User: The target is a bacterial nucleic acid-binding protein, and the binder is an 87-residue minibinder.
Target sequence: MVVSNTSPIINLACIGRLNLLPALYGQIAIPAAVFHEIAVIDPEAPGAAEIRRAPWVQTWNVANRPLVAALSLELDPGESEAIACALERQASLLLIDERRGRSVAQRLGVPVMGLPGVLLLAKQRGIIGNIRPLLDALRHTAGFWITDALYARVMEEASET
Starting binder sequence: MTEEELARLGGFRWYGERHPEEFAASLREIIAAIRRELERARSEDDEILIRVVLPPPSGGGPPIEMYQWVDSEAELRALEALAERLQ

Here is the predicted structure of the unmutated complex.
């Protein structure tokens, strides 16, 4: 079971690559709070209509509300819901880009990946060609921030230097 | 592994908890990858990413391949201690 937070979905939608998620994972689960953030708050936002129609998205009502409340002391609601969802469903992976949220998830024993890892895996599986144009599009179009050191590391791993 | 040992693994906890034999088999390569990336890092703000590849489980299923974040040198020390014990 793969669970996703808000930002990986919105960022992939912004660059027109939301289809990478079903191609890599088949189906993903998102908490009701993540669905609301993506598809309901701004119905015209990138990805909103796509997620509402996506047969590969499952919505989950997180039951452990005390855990969500505890996580929300440090993290935003989408991150808190996503981490609690991943724990209660014993997710094999949580997609999350925010540094604090991913660190909390990992220490709780939830394996995580961000978009750089998703792109690297997609290239390894032959689903995409070069990563550089997609990562550049994320930085410029979606406002995704990545350090120059991490960018260089990703290019080296992908053999696109 | 005990709960104390798992907690010391930090972000690597999942591998020790769910895939201990496969993790042990790849442990030296994981440690080497972390050391290389720590030498590359210029500041605490640099995000450290390594590739973790575990062999397929003996019970079947695909190999595990992850692009793993490394939060601190404490994780490296815990992995080194684990590797010493498994020697």
All structures and binding effects discussed here are computed estimates, and only experiments could confirm them. The reference is the starting design unless a variant is predicted to beat it. Would you keep the G10E/L49I variant, with one mutation in a loop and one in strand 1, or drop it?

Reply: Drop it; binding is predicted to suffer badly. In the reference, the binder's L49 packs against the target's L150 and its backbone hydrogen-bonds to R153, while G10 only grazes Q106 and R107. The variant has no reliable predicted pose, so its new contacts can't be read. The two mutations come together, so neither can be blamed alone.

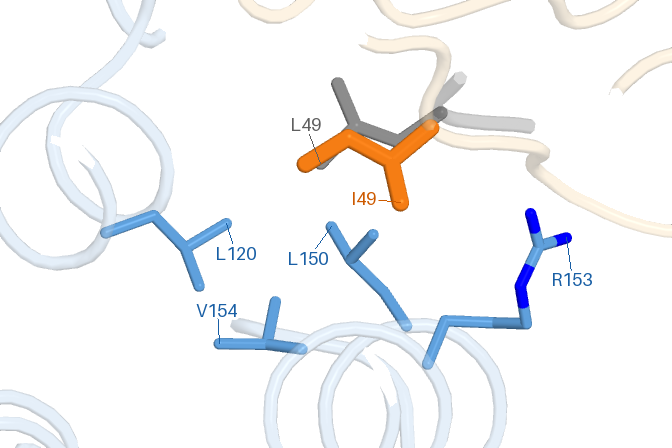
L49I in close-up, with the old side chain in gray, the new one in orange and target residues L120, L150, R153 and V154 in blue. Dashes in these pictures mark polar contacts in a single prediction; only those that persist from model to model count as bonds in the text.

User: Is the W14M variant, changed in helix 2, a stronger binder than the reference?

Reply: No, much weaker by prediction. W14 lies against the target's G109 and P111, and with methionine the model no longer settles on a binding pose. A likely reason is the loss of a broad aromatic surface: methionine is also nonpolar, but it is slimmer and has no ring to lay against P111.

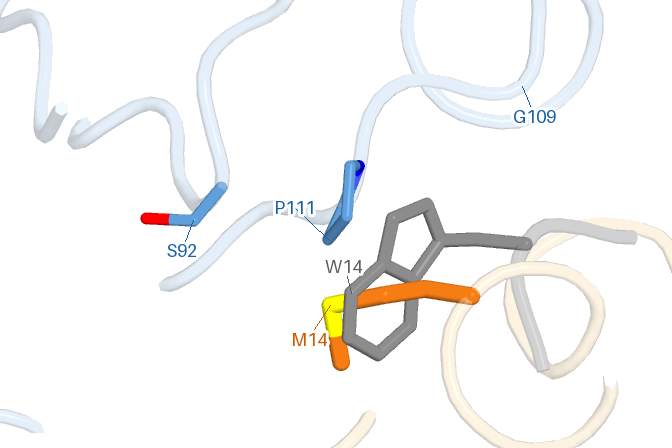
W14M in close-up, beside target residues S92, G109 and P111.

User: My supervisor asked me to check R40W, in helix 3. Is that version a better binder than the reference?

Reply: No, it's predicted to be a far poorer binder. R40 forms a salt bridge with the target's E156, although it also sits near R153, which carries the same positive charge. Tryptophan is bulky and uncharged, so it can't replace the salt bridge, which probably contributes to the loss. No trustworthy pose emerges for the variant.

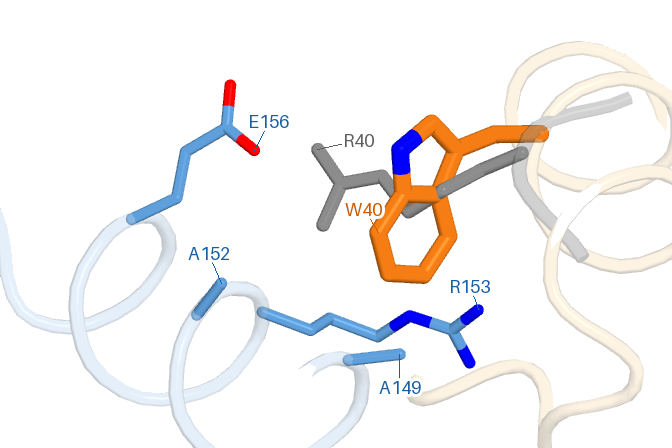
R40W in close-up, with target residues A149, A152, R153 and E156.

User: Any binding benefit from E37P, also in helix 3?

Reply: None predicted; it's a serious liability. E37 packs against the target's R153 and forms a salt bridge with it. Proline offers no charge and fits poorly within a helix, so the mutation may disturb the binder's own fold as well as this contact. The predicted pose is too uncertain to show which matters more.

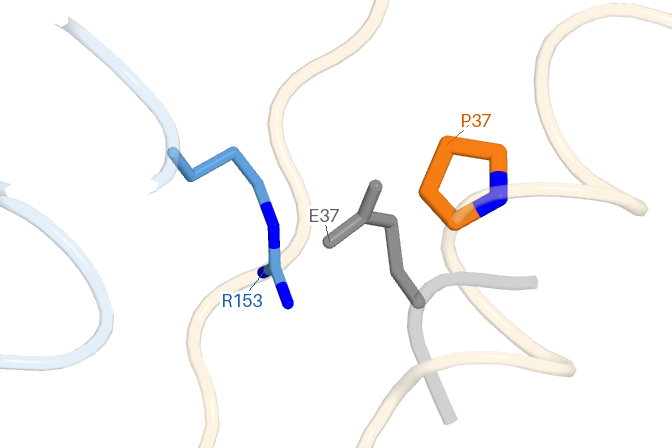
E37P in close-up, beside target residue R153.

User: Compare the R40Q variant with the reference: which binds the target more tightly?

Reply: The reference does, by a plain predicted margin. Glutamine is polar but uncharged, so the salt bridge to the target's E156 disappears, and Q40 makes no lasting contact of its own. Elsewhere, the binder's Y67 stops packing against G117. Losing the positive charge is the likeliest reason, though the predicted damage is smaller than with R40W.

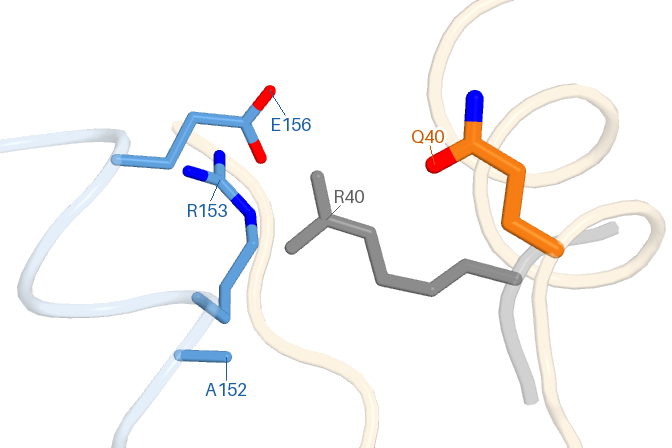
R40Q in close-up, with target residues A152, R153 and E156.

User: Would you keep or drop E47S/R51M, which changes a loop residue and one in strand 1?

Reply: Drop it; predicted binding falls sharply. E47 forms a salt bridge with the target's R102 and packs on L150, whereas R51 makes only slight contact with Q124 and E157. Serine is short and uncharged, so it can't keep that salt bridge, a plausible part of the loss. Still, the mutations aren't separated, and the variant's pose is unreliable.

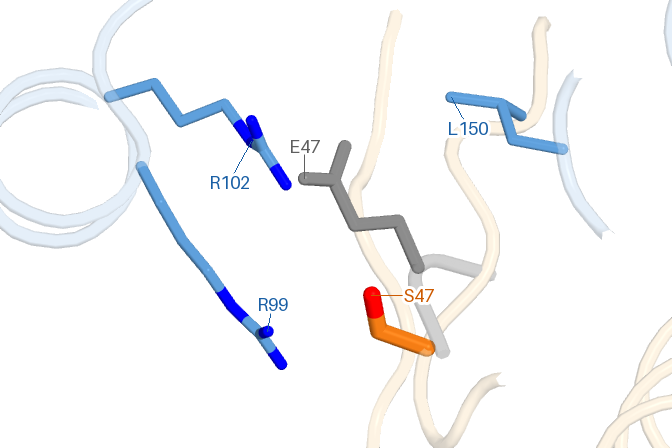
E47S in close-up, laid onto the earlier design's pose, with target residues R99, R102 and L150.

User: Is the Y67I variant, altered in strand 2, a stronger binder than the reference?

Reply: No, it's predicted to be much weaker. Y67 packs among the target's G117, L120 and E157 and hydrogen-bonds to Q124 and E157. Isoleucine is nonpolar but has neither the aromatic ring nor the hydroxyl, so it probably can't serve both roles. The prediction gives no dependable pose for it.

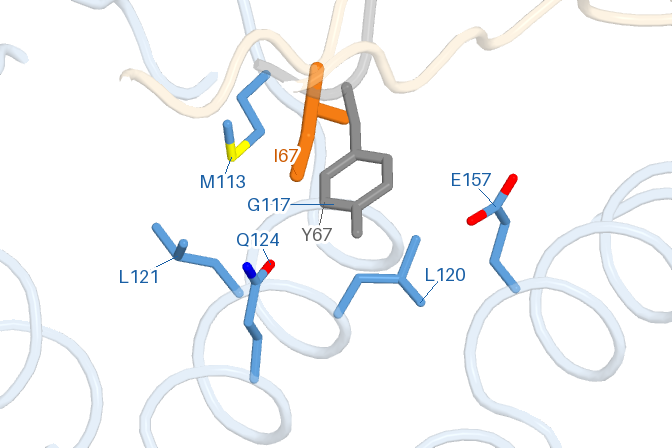
Y67I in close-up, among target residues M113, G117, L120, L121, Q124 and E157.

User: My supervisor also wants E37R checked. Is it a better binder than the reference?

Reply: No, a far poorer one, according to the prediction. The mutation swaps a negative side chain for a positive one opposite the target's R153. Where E37 attracts that arginine, R37 would be expected to repel it. The model finds no convincing pose.

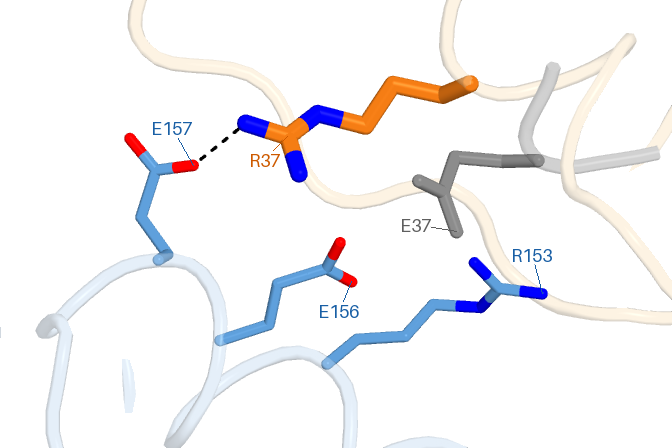
E37R in close-up, near target residues R153, E156 and E157.

User: Any binding benefit from R40E/G60S, one mutation in helix 3 and the other in a loop?

Reply: None; the pair is predicted to be a severe liability. R40 pairs with the target's E156, and glutamate would put a second negative charge there, which likely hurts. G60 has no steady target contact in the reference. Even so, the mutations are tried only together, and the resulting pose is too uncertain to divide the blame.

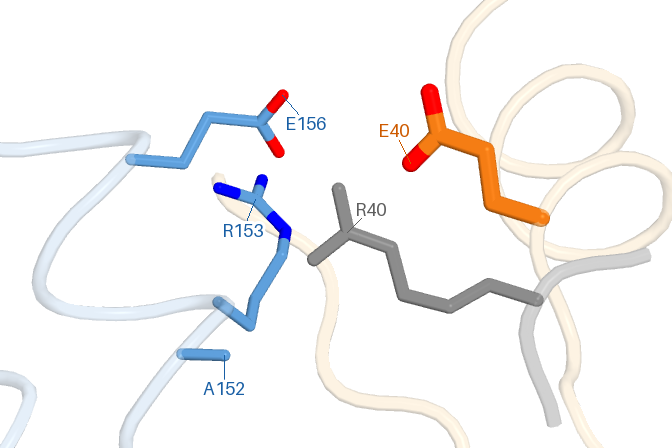
R40E in close-up, laid onto the earlier design's pose, with target residues A152, R153 and E156.

User: Compare E37D/L49D, in helix 3 and strand 1, with the reference: which binds more tightly?

Reply: The reference, by a wide predicted margin. E37 has its salt bridge to the target's R153, and L49 packs on L150. Aspartate keeps the charge at 37 on a shorter side chain, but at 49 it puts a charge against a nonpolar leucine, which is the more suspect change. That remains an inference, since the mutations aren't isolated and no firm pose results.

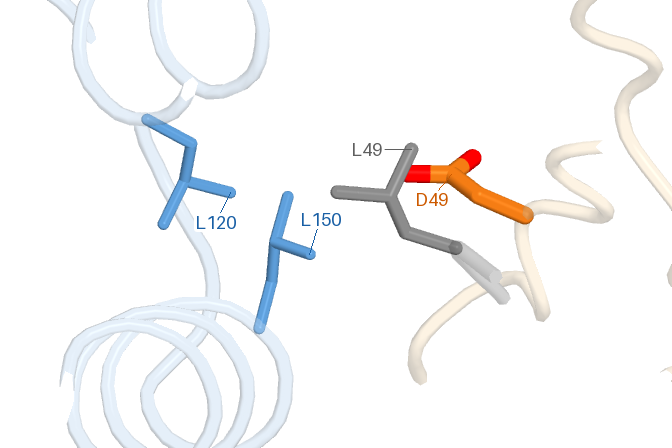
L49D in close-up, laid onto the earlier design's pose, with target residues L120 and L150.

User: Would you keep the E37D/Y67I variant, in helix 3 and strand 2, or drop it?

Reply: Drop it; binding is again predicted to suffer badly. Y67I is already strongly unfavorable by itself, so the loss of the tyrosine's ring and hydroxyl could account for much of this. The effect of E37D can't be separated, and the target contacts of both new residues are left unresolved.

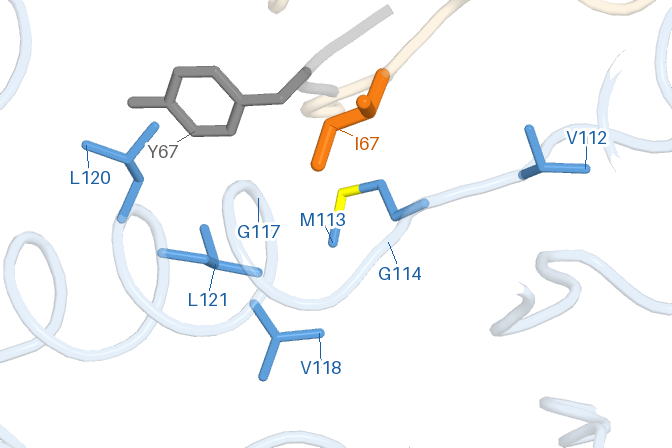
Y67I in close-up, laid onto the earlier design's pose, with target residues including M113, G117, L120 and L121.

User: Is the E37N variant a stronger binder than the reference?

Reply: Yes, stronger by prediction, so N37 is carried into the new reference. The direct contact actually shrinks: the salt bridge to the target's R153 goes, and N37 only brushes that residue. Elsewhere, W14's side chain gains hydrogen bonds to the backbones of Q90 and A91, and G11 gains a backbone-to-backbone one with Q106. A small shift in how the binder sits may explain the gain. The salt bridge at 37 seems dispensable.

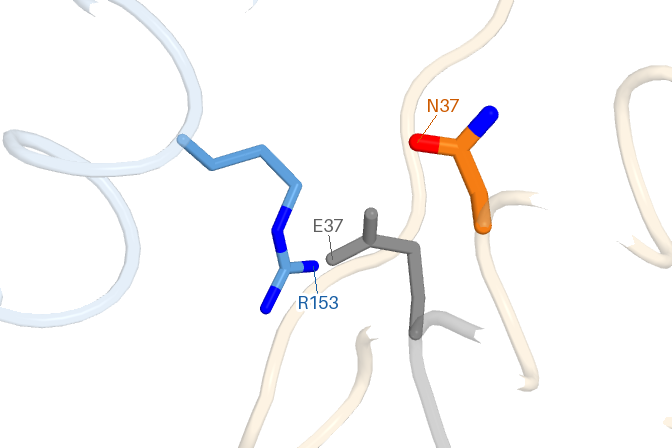
E37N in close-up, beside target residue R153.

User: My supervisor asks about Y67W on this new reference. Is it a better binder?

Reply: No, it's predicted to be a far poorer one. W67 still packs against the target's M113, G117, L120 and E157, but loses contact with L121 and the hydrogen bond to E157. The binder's L49 also loses its packing on M113 and L120, and Y15 its packing on P111. The larger ring may disturb its surroundings.

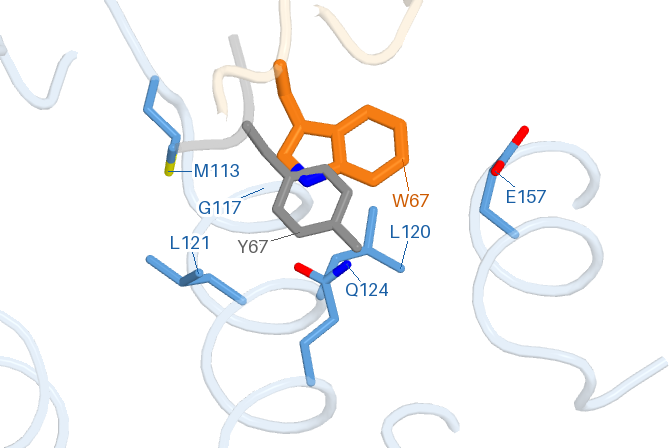
Y67W in close-up, among target residues M113, G117, L120, L121, Q124 and E157.

User: Any binding benefit from Q68L, in strand 2?

Reply: None; a large predicted liability. Both Q68 and L68 touch the target only lightly, around P111 and V112. Y67 even gains a hydrogen bond to Q124, while L49 loses its packing on M113 and L120. Swapping a polar side chain for a greasy one may matter, but the contacts don't really explain so large a drop.

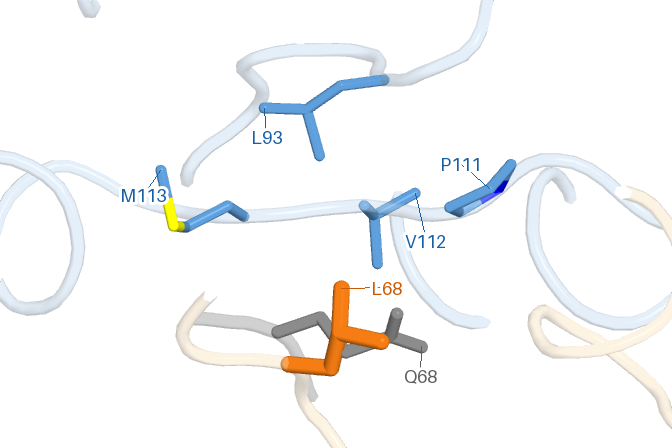
Q68L in close-up, near target residues L93, P111, V112 and M113.

User: Compare Y67W/W69F, two mutations in strand 2, with the reference: which binds more tightly?

Reply: The Y67W/W69F variant, by prediction, and both mutations join the reference. W67 now keeps its packing on the target's L121, adds Q124 and hydrogen-bonds to it. F69 retains W69's contacts with R102, V112, M113 and L150, including its backbone hydrogen bonds to Q106 and V112. Since Y67W fails alone, the smaller ring at 69 may make room for it. W69F alone is untested.

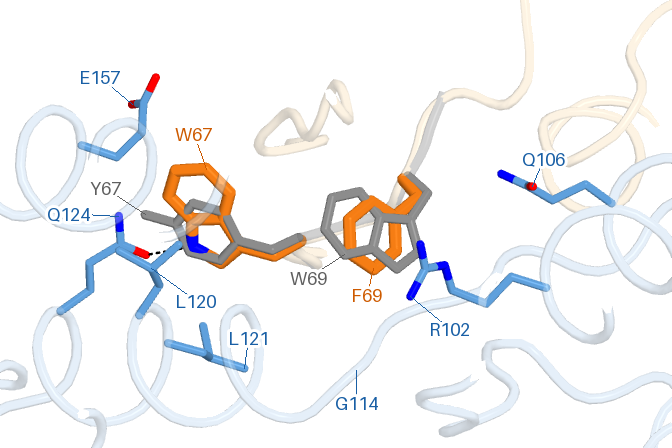
Y67W and W69F in close-up, with target residues including R102, Q106, L120, L121, Q124 and E157.

User: Would you keep A41K/W67F, in a loop and strand 2, or drop it?

Reply: Drop it; binding is predicted to be plainly worse. F67 still packs among the target's M113, G117, L120 and L121, but phenylalanine can't make W67's hydrogen bond to Q124, a likely contributor. R40's salt bridge with E157 and E47's packing on L150 also vanish. K41 finds no steady contact, and its share of the loss is unknown.

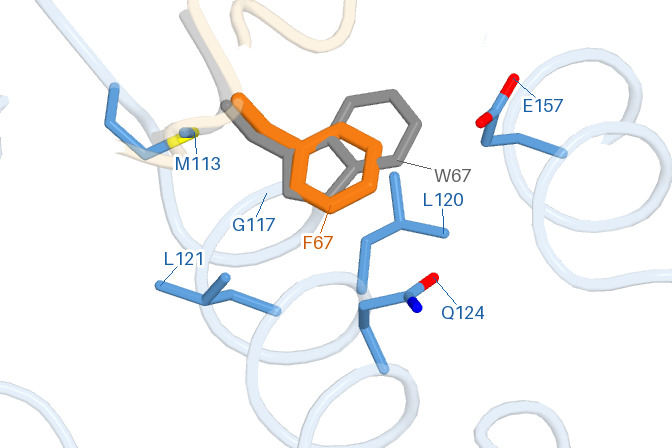
W67F in close-up, among target residues M113, G117, L120, L121, Q124 and E157.

User: Is the Q68A variant a stronger binder than the reference?

Reply: No, much weaker by prediction. Q68 makes only light contact with the target's P111, V112 and M113, so the contacts don't account for the size of the loss. Alanine, like leucine, lacks glutamine's polar group, which hints that polarity matters here. No settled pose is available to test that idea.

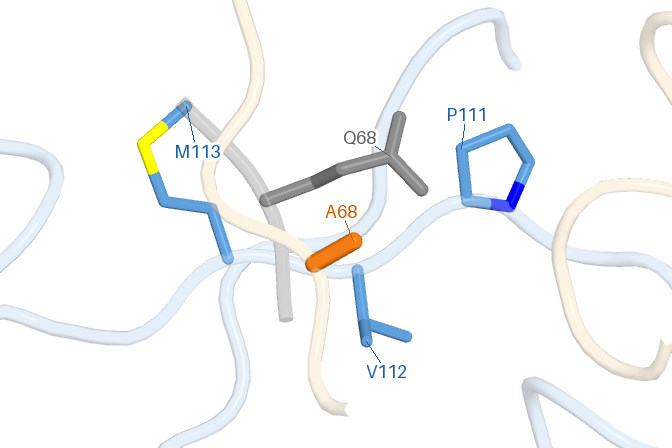
Q68A in close-up, near target residues P111, V112 and M113.

User: My supervisor asks about M66H, in strand 2. Is it a better binder than the reference?

Reply: Yes, it's the better binder by prediction, and H66 is carried forward. It keeps M66's packing on the target's L93 but gives up S92. Meanwhile, E65 gains a salt bridge with R125, and W14 a backbone-to-backbone hydrogen bond with G109. Histidine's ring can still cover L93, but the gain may owe more to these neighboring changes.

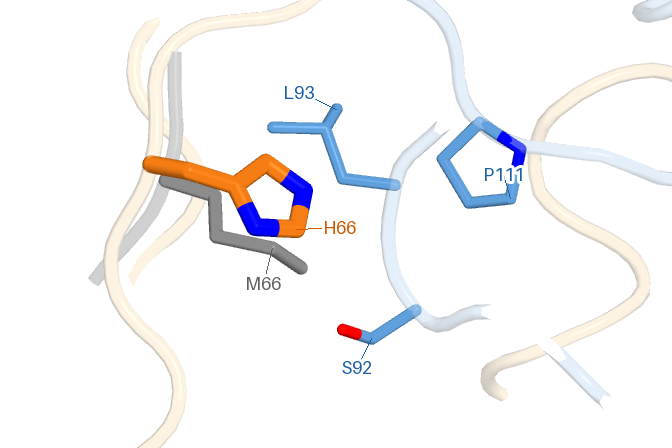
M66H in close-up, with target residues S92, L93 and P111.

User: Which design stands as the overall best?

Reply: The last reference, carrying E37N, M66H, Y67W and W69F. It is predicted to bind far better than the starting design.
Final binder sequence: MTEEELARLGGFRWYGERHPEEFAASLREIIAAIRRNLERARSEDDEILIRVVLPPPSGGGPPIEHWQFVDSEAELRALEALAERLQ

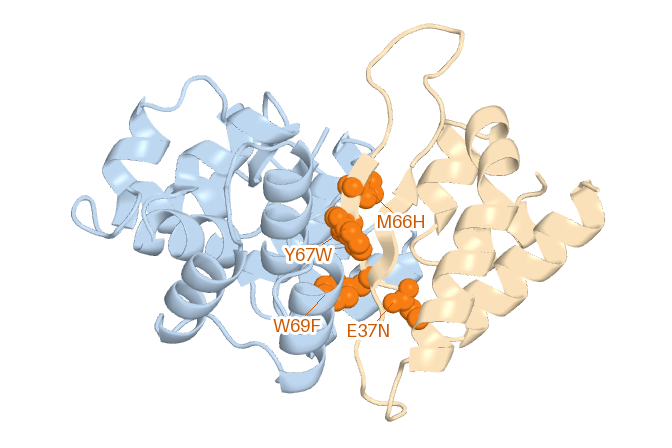
The whole final complex, with the target in pale blue, the binder in pale orange and the side chains changed from the start as orange spheres.

User: What does this target want from a binder?

Reply: The predictions favor aromatic side chains at the center. W67 suits the pocket around the target's M113, G117, L120 and L121 while reaching Q124, but only when paired with F69; isoleucine at 67 fails. W14 should stay a broad aromatic near G109 and P111, and H66 suits L93.

Around that core, charge needs matching. R40 should stay positive beside E156 and E157, as every replacement tried there is predicted to weaken binding. E47 faces R102 and is best left negative, though its only test includes a second mutation. At 37, polar, uncharged asparagine is favored near R153, while arginine and proline are to be avoided.

L49 looks best left nonpolar against L150, though both of its tests are paired with other mutations. Q68 is worth keeping even though its contacts don't show why.